Designing a minibinder against a spore coat protein U domain

A phenylalanine on a strand, with a loop leucine and a neighboring strand's isoleucine nearby, marks this site on the spore coat protein U domain-containing protein of Aliidiomarina minuta. Every structure here is a computer model, and every binding outcome is predicted from such models rather than measured.

Target: MKKLTLALAVSALVAGSSALAQTSDTVTFSGSIPAMCTLNLNDLLAPGALDLSAGAAFQKVAGVGIWCNDGLGFADVTYTTNTPGGGHGLIGLVTGDTIQYEGRVQGIGGSVYVPPINGATVSQIAGNNMAGNHVYSDLEIRPNTNGFEAADTYTGVIDISVAPQ

Starting 84-residue binder: GSIQFRKRKDHVEIRLSGASESLFEKVKKVGRKYPGVEVELEPEPGAPPGVYEIFVYIPKSMPNSEIRRVIAEVVAEFDAYEAQ

A model of the two together, with the target as the first chain:
């Protein structure tokens, strides 16, 4: 009988190795997905279209779309200007003159999150892992003009970054 | 006014600034629909009398889909208030 060979291969069976009497065991394995957010811009205001007339209202300059792979549906968005000396200024191409402006981010339905300032971080509604779409907020600018501004072309830049909370 | 969201240790926090008692009553109705959601009213620091902040505390133990629903409903009440 070849039982001794099987018994030696199964000496754990014969020797009362309780491990061989087990009817089940477990293998655990794991991996991770890092938190991340993406940014998309839409509805960009055409070059030169910013209204600089005295008393101009808030104007949309871009739609800011945020999506994050977490389940909560909001993110930190940081708005940074490159205005010399900090703050919010449109710079004249020829003169170097500055027109101050106010900025804001306005959400769906008119929510105001926080006006952009140099390096300001605001919380915004974002798309989430259950919905694959960016959620857009309006980035709006109001130039502080009074009608005495020098003739020039005035330009502003806002750098936008997004991070998961 | 404005609205901010923060992840805290055990809660998600919503902060509504430039608010009123009338908005607080509407936001409180939202919170009552969800067990464990708390809504508080505080005078806004540095603001005139009658201007308030509203805080909504949403337990992280809630399913994420319900946390998002609370956020959406609070945002809807705030947007309606701001549109008046």
């Amino acid at each position: 009988m070849k039982k001794l060979t099987l018994a030696l291969a199964v000496s754990a069976l014969v020797a009362g190795s309780s491990a061989l009497a087990q009817t089940s065991d477990t293998v655990t394995f794991s991996g991770s997905i890092p938190a991340m957010c993406t940014l998309n811009l839409n509805d960009l205001l055409a070059p030169g279209a910013l209204d600089l007339s005295a008393g101009a209202a808030f104007q949309k300059v871009a739609g800011v779309g945020i999506w994050c792979n977490d389940g909560l549906g909001f993110a930190d968005v940081t708005y940074t200007t490159n205005t010399p000396g900090g703050g919010h200024g449109l710079i004249g191409l020829v003169t170097g003159d500055t027109i101050q402006y106010e900025g804001r981010v306005q959400g769906i339905g008119g929510s105001v999150y926080v006006p952009p300032i140099n390096g300001a971080t605001v919380s915004q509604i974002a798309g989430n892992n259950m919905a694959g779409n960016h959620v857009y907020s309006d980035l709006e600018i109001r130039p502080n003009t009074n009608g005495f501004e020098a003739a020039d072309t005035y330009t502003g830049v806002i750098d936008i970054s997004v991070a998961p909370q | 006014g404005s609205i901010q969201f923060r992840k805290r240790k055990d809660h998600v926090e919503i902060r509504l600034s430039g608010a009123s008692e009338s908005l607080f009553e509407k936001v409180k109705k939202v919170g009552r629909k969800y067990p464990g959601v708390e809504v508080e009213l505080e005078p806004e620091p540095g603001a005139p009398p009658g201007v308030y902040e509203i805080f909504v505390y949403i337990p992280k133990s809630m399913p994420n889909s319900e946390i998002r629903r609370v956020i959406a409903e609070v945002v809807a009440e705030f947007d309606a208030y701001e549109a008046q």

The binder meets the site mainly through its first strand and second helix. Each candidate mutates the running best, initially the starting design, and is compared with it. Residues belong to the binder unless assigned to the target.

1. What does I71V do in the second helix? Predicted affinity increases greatly, and this candidate becomes the running best. Isoleucine lies against target F74, while valine reaches both target F74 and I125. On the first strand, Q4 gains a hydrogen bond to the target T121 backbone and F5 meets target Q124. The smaller side chain may let the binder settle closer.

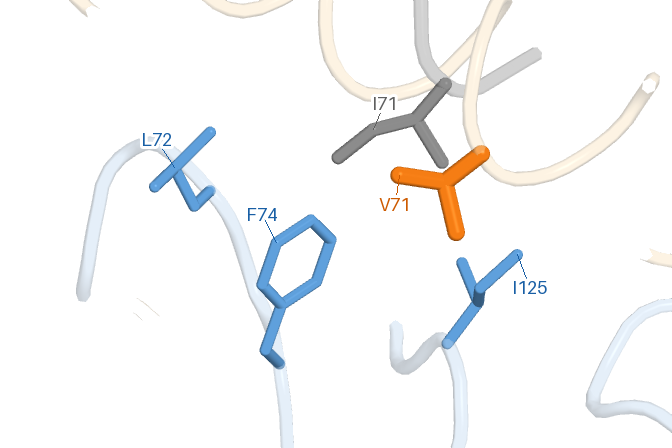
I71V near target L72, F74 and I125, with the old side chain gray, the new one orange and target residues blue. Each close-up shows one of several predicted models, with close polar atoms joined by dashes; the text counts only contacts that most of the models share.

2. How do V12R, in the second strand, and D79L, in the second helix, fare together? Predicted affinity decreases sharply, and both are discarded. V12 had touched target F74 and D79 had hydrogen-bonded to target S111, but this candidate cannot be placed reliably. Either a charge beside the ring or the missing polar group could be responsible.

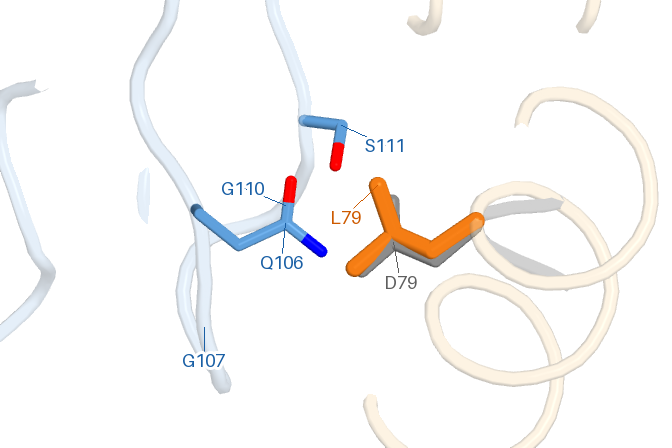
D79L, overlaid on the earlier design's pose, near target Q106, G107, G110 and S111.

3. What follows from Q4R in the first strand with R68A in the second helix? A large decrease in predicted affinity rules the pair out. Q4 had hydrogen-bonded to target T121 and S123, which arginine only grazes. R68 had bonded to the backbone of target L72 and A126 and rested against target L72 and N128, whereas alanine makes no lasting contact. V71 also leaves target F74. Either mutation could account for the decrease.

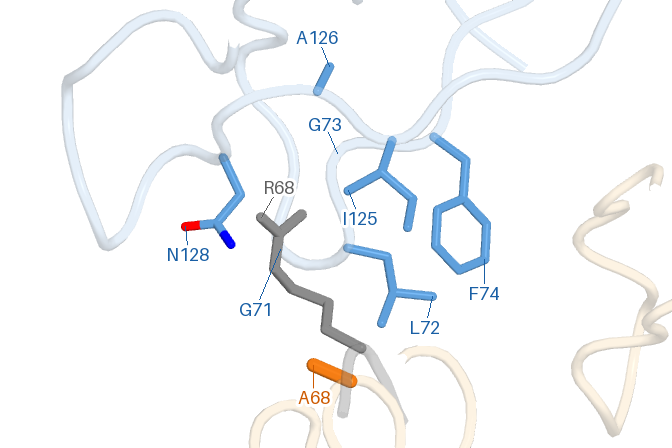
R68A near target L72, F74, A126 and N128.

4. What about A72Q and V75I, both in the second helix? The pair increases predicted affinity and joins the running best. A72 had only brushed target I125, and V75 target G107, I108 and G110. Both larger replacements lean on target I125. Fuller coverage of that hydrophobic side chain probably helps, though neither mutation can be credited alone.

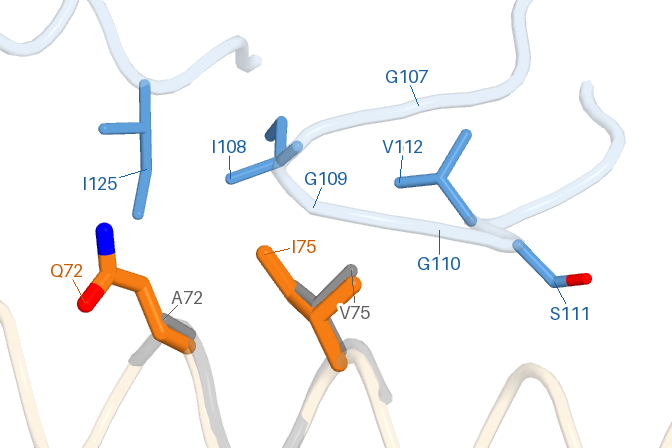
V75I and A72Q near target G107, I108, G110 and I125.

5. How does R68K compare? Predicted affinity decreases, so arginine stays. Lysine keeps the charge, touches target L72 and hydrogen-bonds to target N128, but loses the backbone bonds to target L72 and A126. V71 and Q72 slip off target I125, and Q4 loses its bond to target T121. Arginine's broad guanidinium group seems to bridge backbone oxygens in a way lysine's amine does not.

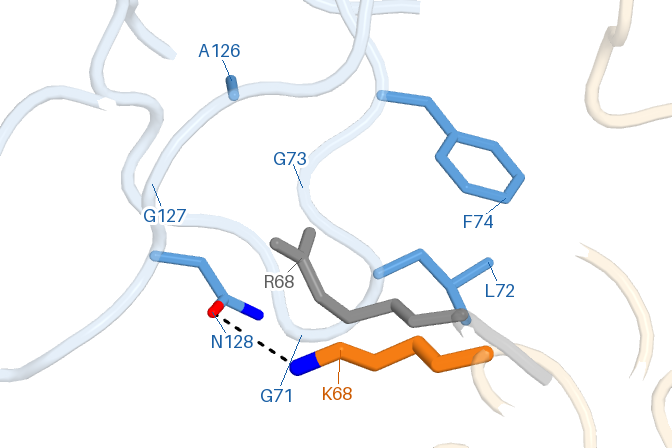
R68K near target L72, A126 and N128.

6. What comes of F78M, late in the second helix? Predicted affinity holds about level, and the mutation is not kept. Neither side chain touches the target consistently. I75 loses contact with target I125 at no evident cost, suggesting that this contact is dispensable.

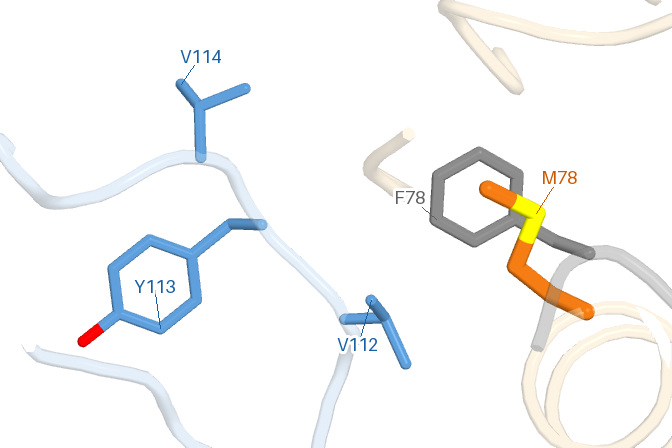
F78M near target V112, Y113 and V114.

7. What happens with two aromatic mutations, V12Y and R68W? Predicted affinity decreases steeply, and the running best stands. V12 had sat against target F74 and R68 had bonded to the target's loops, but no dependable binding arrangement emerges for this candidate. Either bulky ring might crowd the interface.

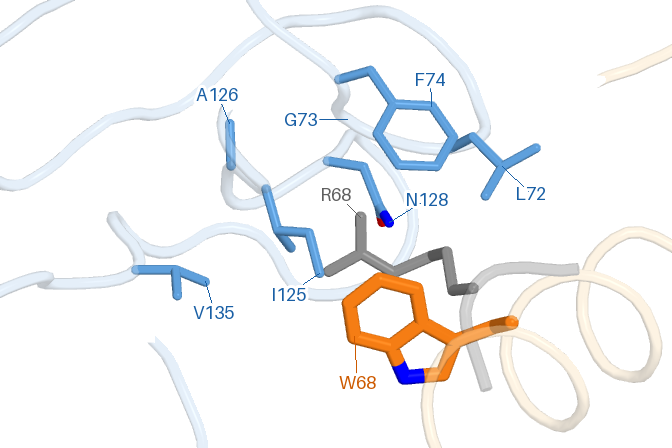
R68W near target L72, F74, A126 and N128.

8. Where does R68K lead when paired with V71M? It leads to a large decrease in predicted affinity, and neither is kept. Lysine still touches target L72 but trades arginine's backbone bonds for a bond to target G71. Methionine keeps target F74 and misses target I125. D79 gains contacts with target G110 and the S111 backbone, while F5, N64 and Q72 lose target Q124, G71 and I125, respectively. Since R68K alone costs less, the longer methionine probably adds to the harm.

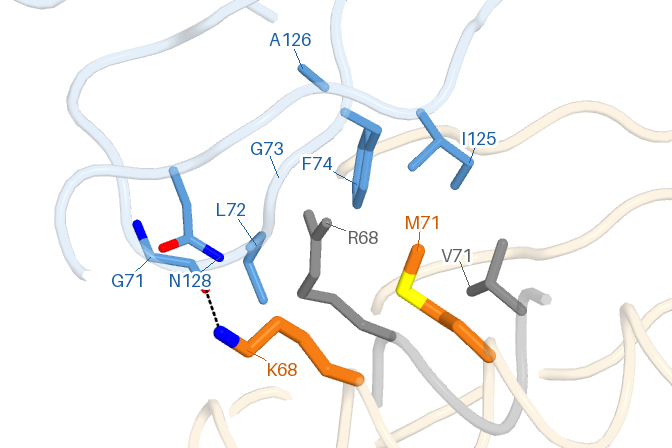
R68K and V71M near target G71, L72, F74 and I125.

9. What is the effect of A47S, in a binder loop? Predicted affinity is essentially unchanged, and alanine remains. Neither residue makes lasting contact with the target, so the added hydroxyl has no apparent partner there.

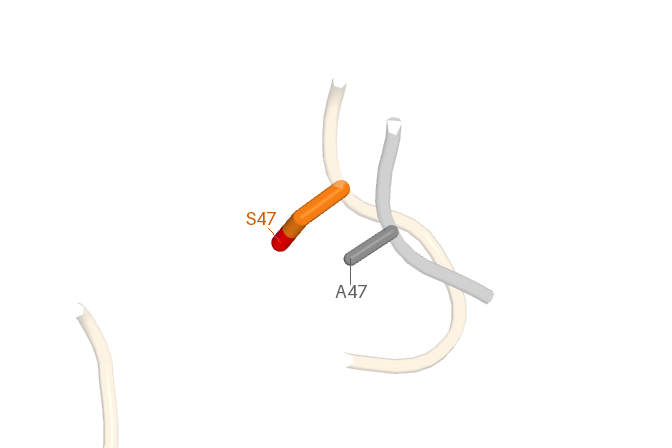
A47S, with no target residue close enough to be drawn.

10. How does the first strand respond to K7N? There is little change in predicted affinity, and the running best keeps lysine. Asparagine gives up a salt bridge to target D70 and side-chain contact with target F74 and Q165. It still touches target L72 and keeps the backbone hydrogen bond to target Q165. The salt bridge may add little, as is common for charge pairs exposed to water.

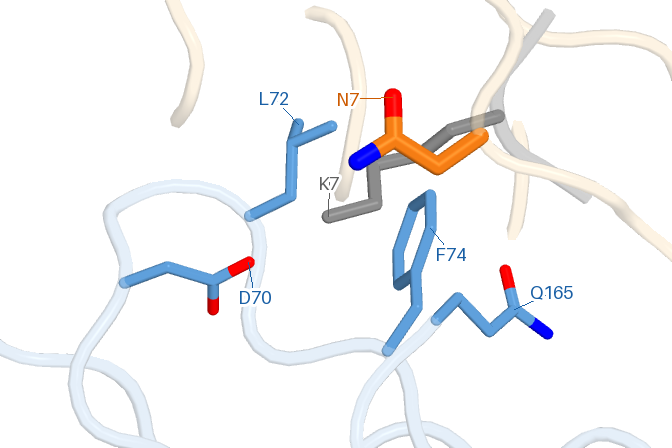
K7N near target D70, L72, F74 and Q165.

11. What results from F5H in the first strand together with R68L? This candidate decreases predicted affinity and is dropped. Histidine preserves phenylalanine's contacts with target F74, S123, Q124 and I125, along with the backbone bonds to target S123 and Q165. Leucine touches only target L72 and cannot make arginine's hydrogen bonds. Q4, V71 and Q72 lose contacts too. The pattern points toward R68L, but F5H is not tested alone.

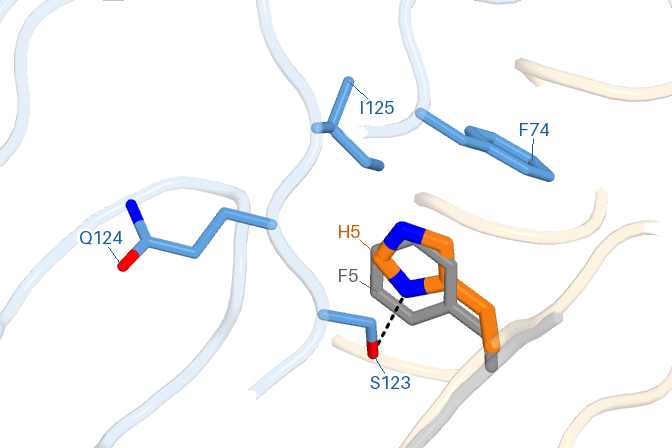
F5H near target F74, S123, Q124 and I125.

12. What does I3R bring to the start of the first strand? An increase in predicted affinity makes it part of the running best. Isoleucine has no consistent partner, whereas arginine reaches target Y113. A long side chain with a flat, charged tip suits an aromatic ring, so a cation–π interaction is plausible.

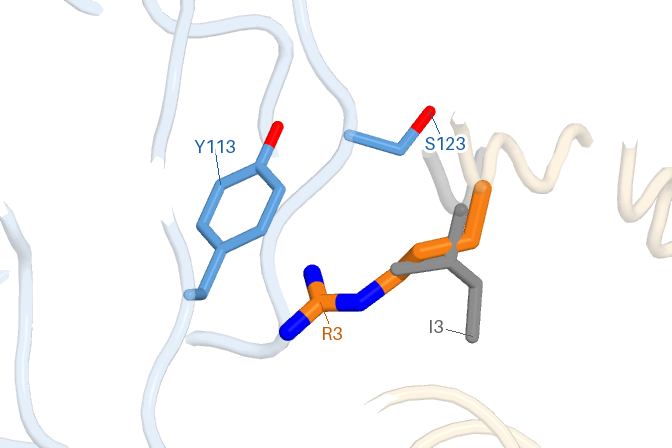
I3R near target Y113 and S123.

13. How does R68M perform? Predicted affinity decreases greatly, and arginine is retained. Methionine nestles against target L72, F74 and I125 but forms no hydrogen bonds, and Q72 loses target I125. Hydrophobic contact apparently cannot replace the bonds to the target L72 and A126 backbone, which no modeled replacement here reproduces.

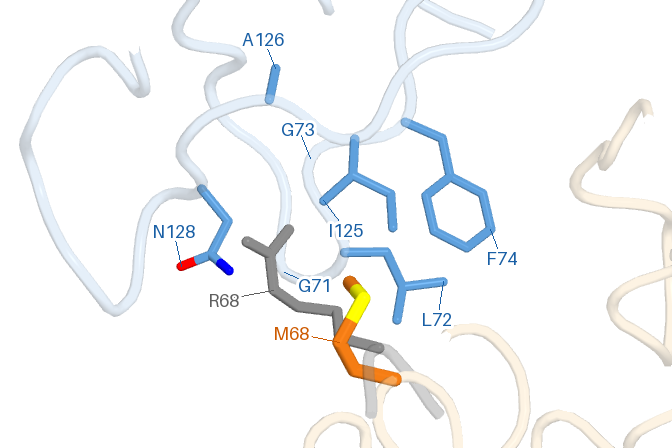
R68M near target L72, F74, I125 and A126.

14. What changes with R3H? Predicted affinity decreases, leaving the running best as it is. Histidine loses target Y113 and merely skims target S111 and V112. R6 also loses side-chain contact with target Q165, and K7 with target F74. The shorter, mostly neutral side chain seems unable to engage the tyrosine.

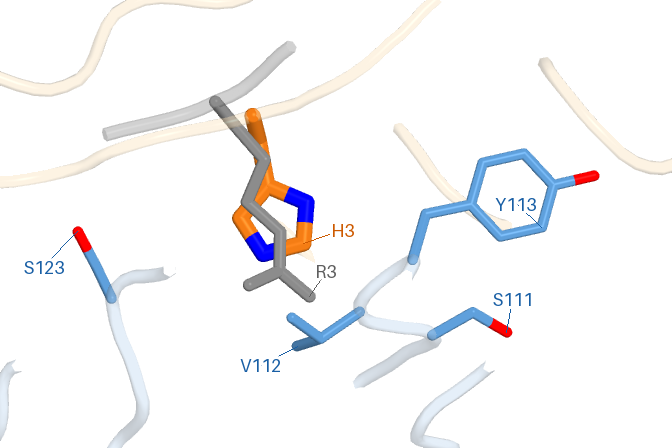
R3H near target S111, V112 and Y113.

15. And what of R3Q? With glutamine, predicted affinity decreases, so R3 stays. Glutamine also misses target Y113 and scarcely reaches target S111 and V112, while R68 stops resting against target L72. Polarity alone appears insufficient, and arginine's length, its charge or both probably matter.

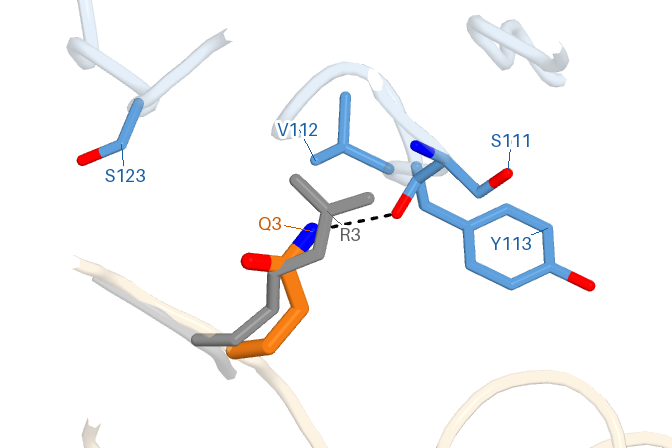
R3Q near target S111, V112 and Y113.

The best design overall is candidate 12, which carries I3R, I71V, A72Q and V75I. Its interface is modeled with confidence, and its predicted affinity is far above that of the starting design.

Final binder: GSRQFRKRKDHVEIRLSGASESLFEKVKKVGRKYPGVEVELEPEPGAPPGVYEIFVYIPKSMPNSEIRRVVQEVIAEFDAYEAQ

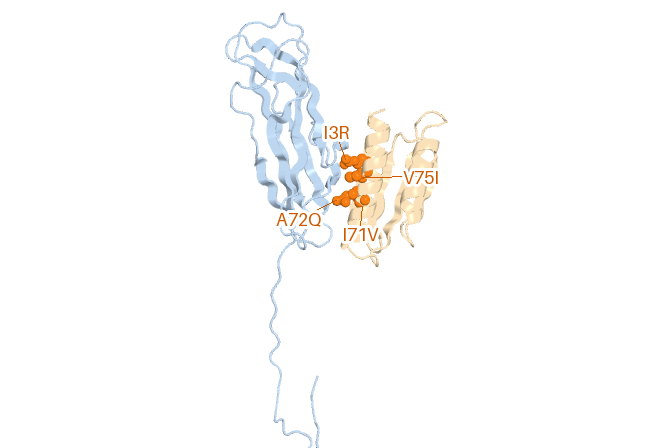
The whole final complex, with the target pale blue, the binder pale orange and side chains that differ from the start as orange spheres.

The predictions favor a binder that covers target L72, F74 and I125 with well-fitted hydrophobic side chains: F5, V12, I67 and a compact valine at 71. Q72 and I75 help as a pair, though only Q72 still touches target I125 in the final model. The first strand supplies backbone hydrogen bonds from F5 and K7, polar bonds from Q4 to target T121 and S123, and a salt bridge from R6 to target D76.

Arginine is favored at 68, to bond with the target's loop backbone, and at 3, to reach target Y113. Positions 7, 47 and 78 tolerate the mutations tried. The models argue against replacing either arginine or putting a larger residue at 71. Bulky residues at 12, arginine at 4 and leucine at 79 also call for caution, although each is seen only alongside another mutation.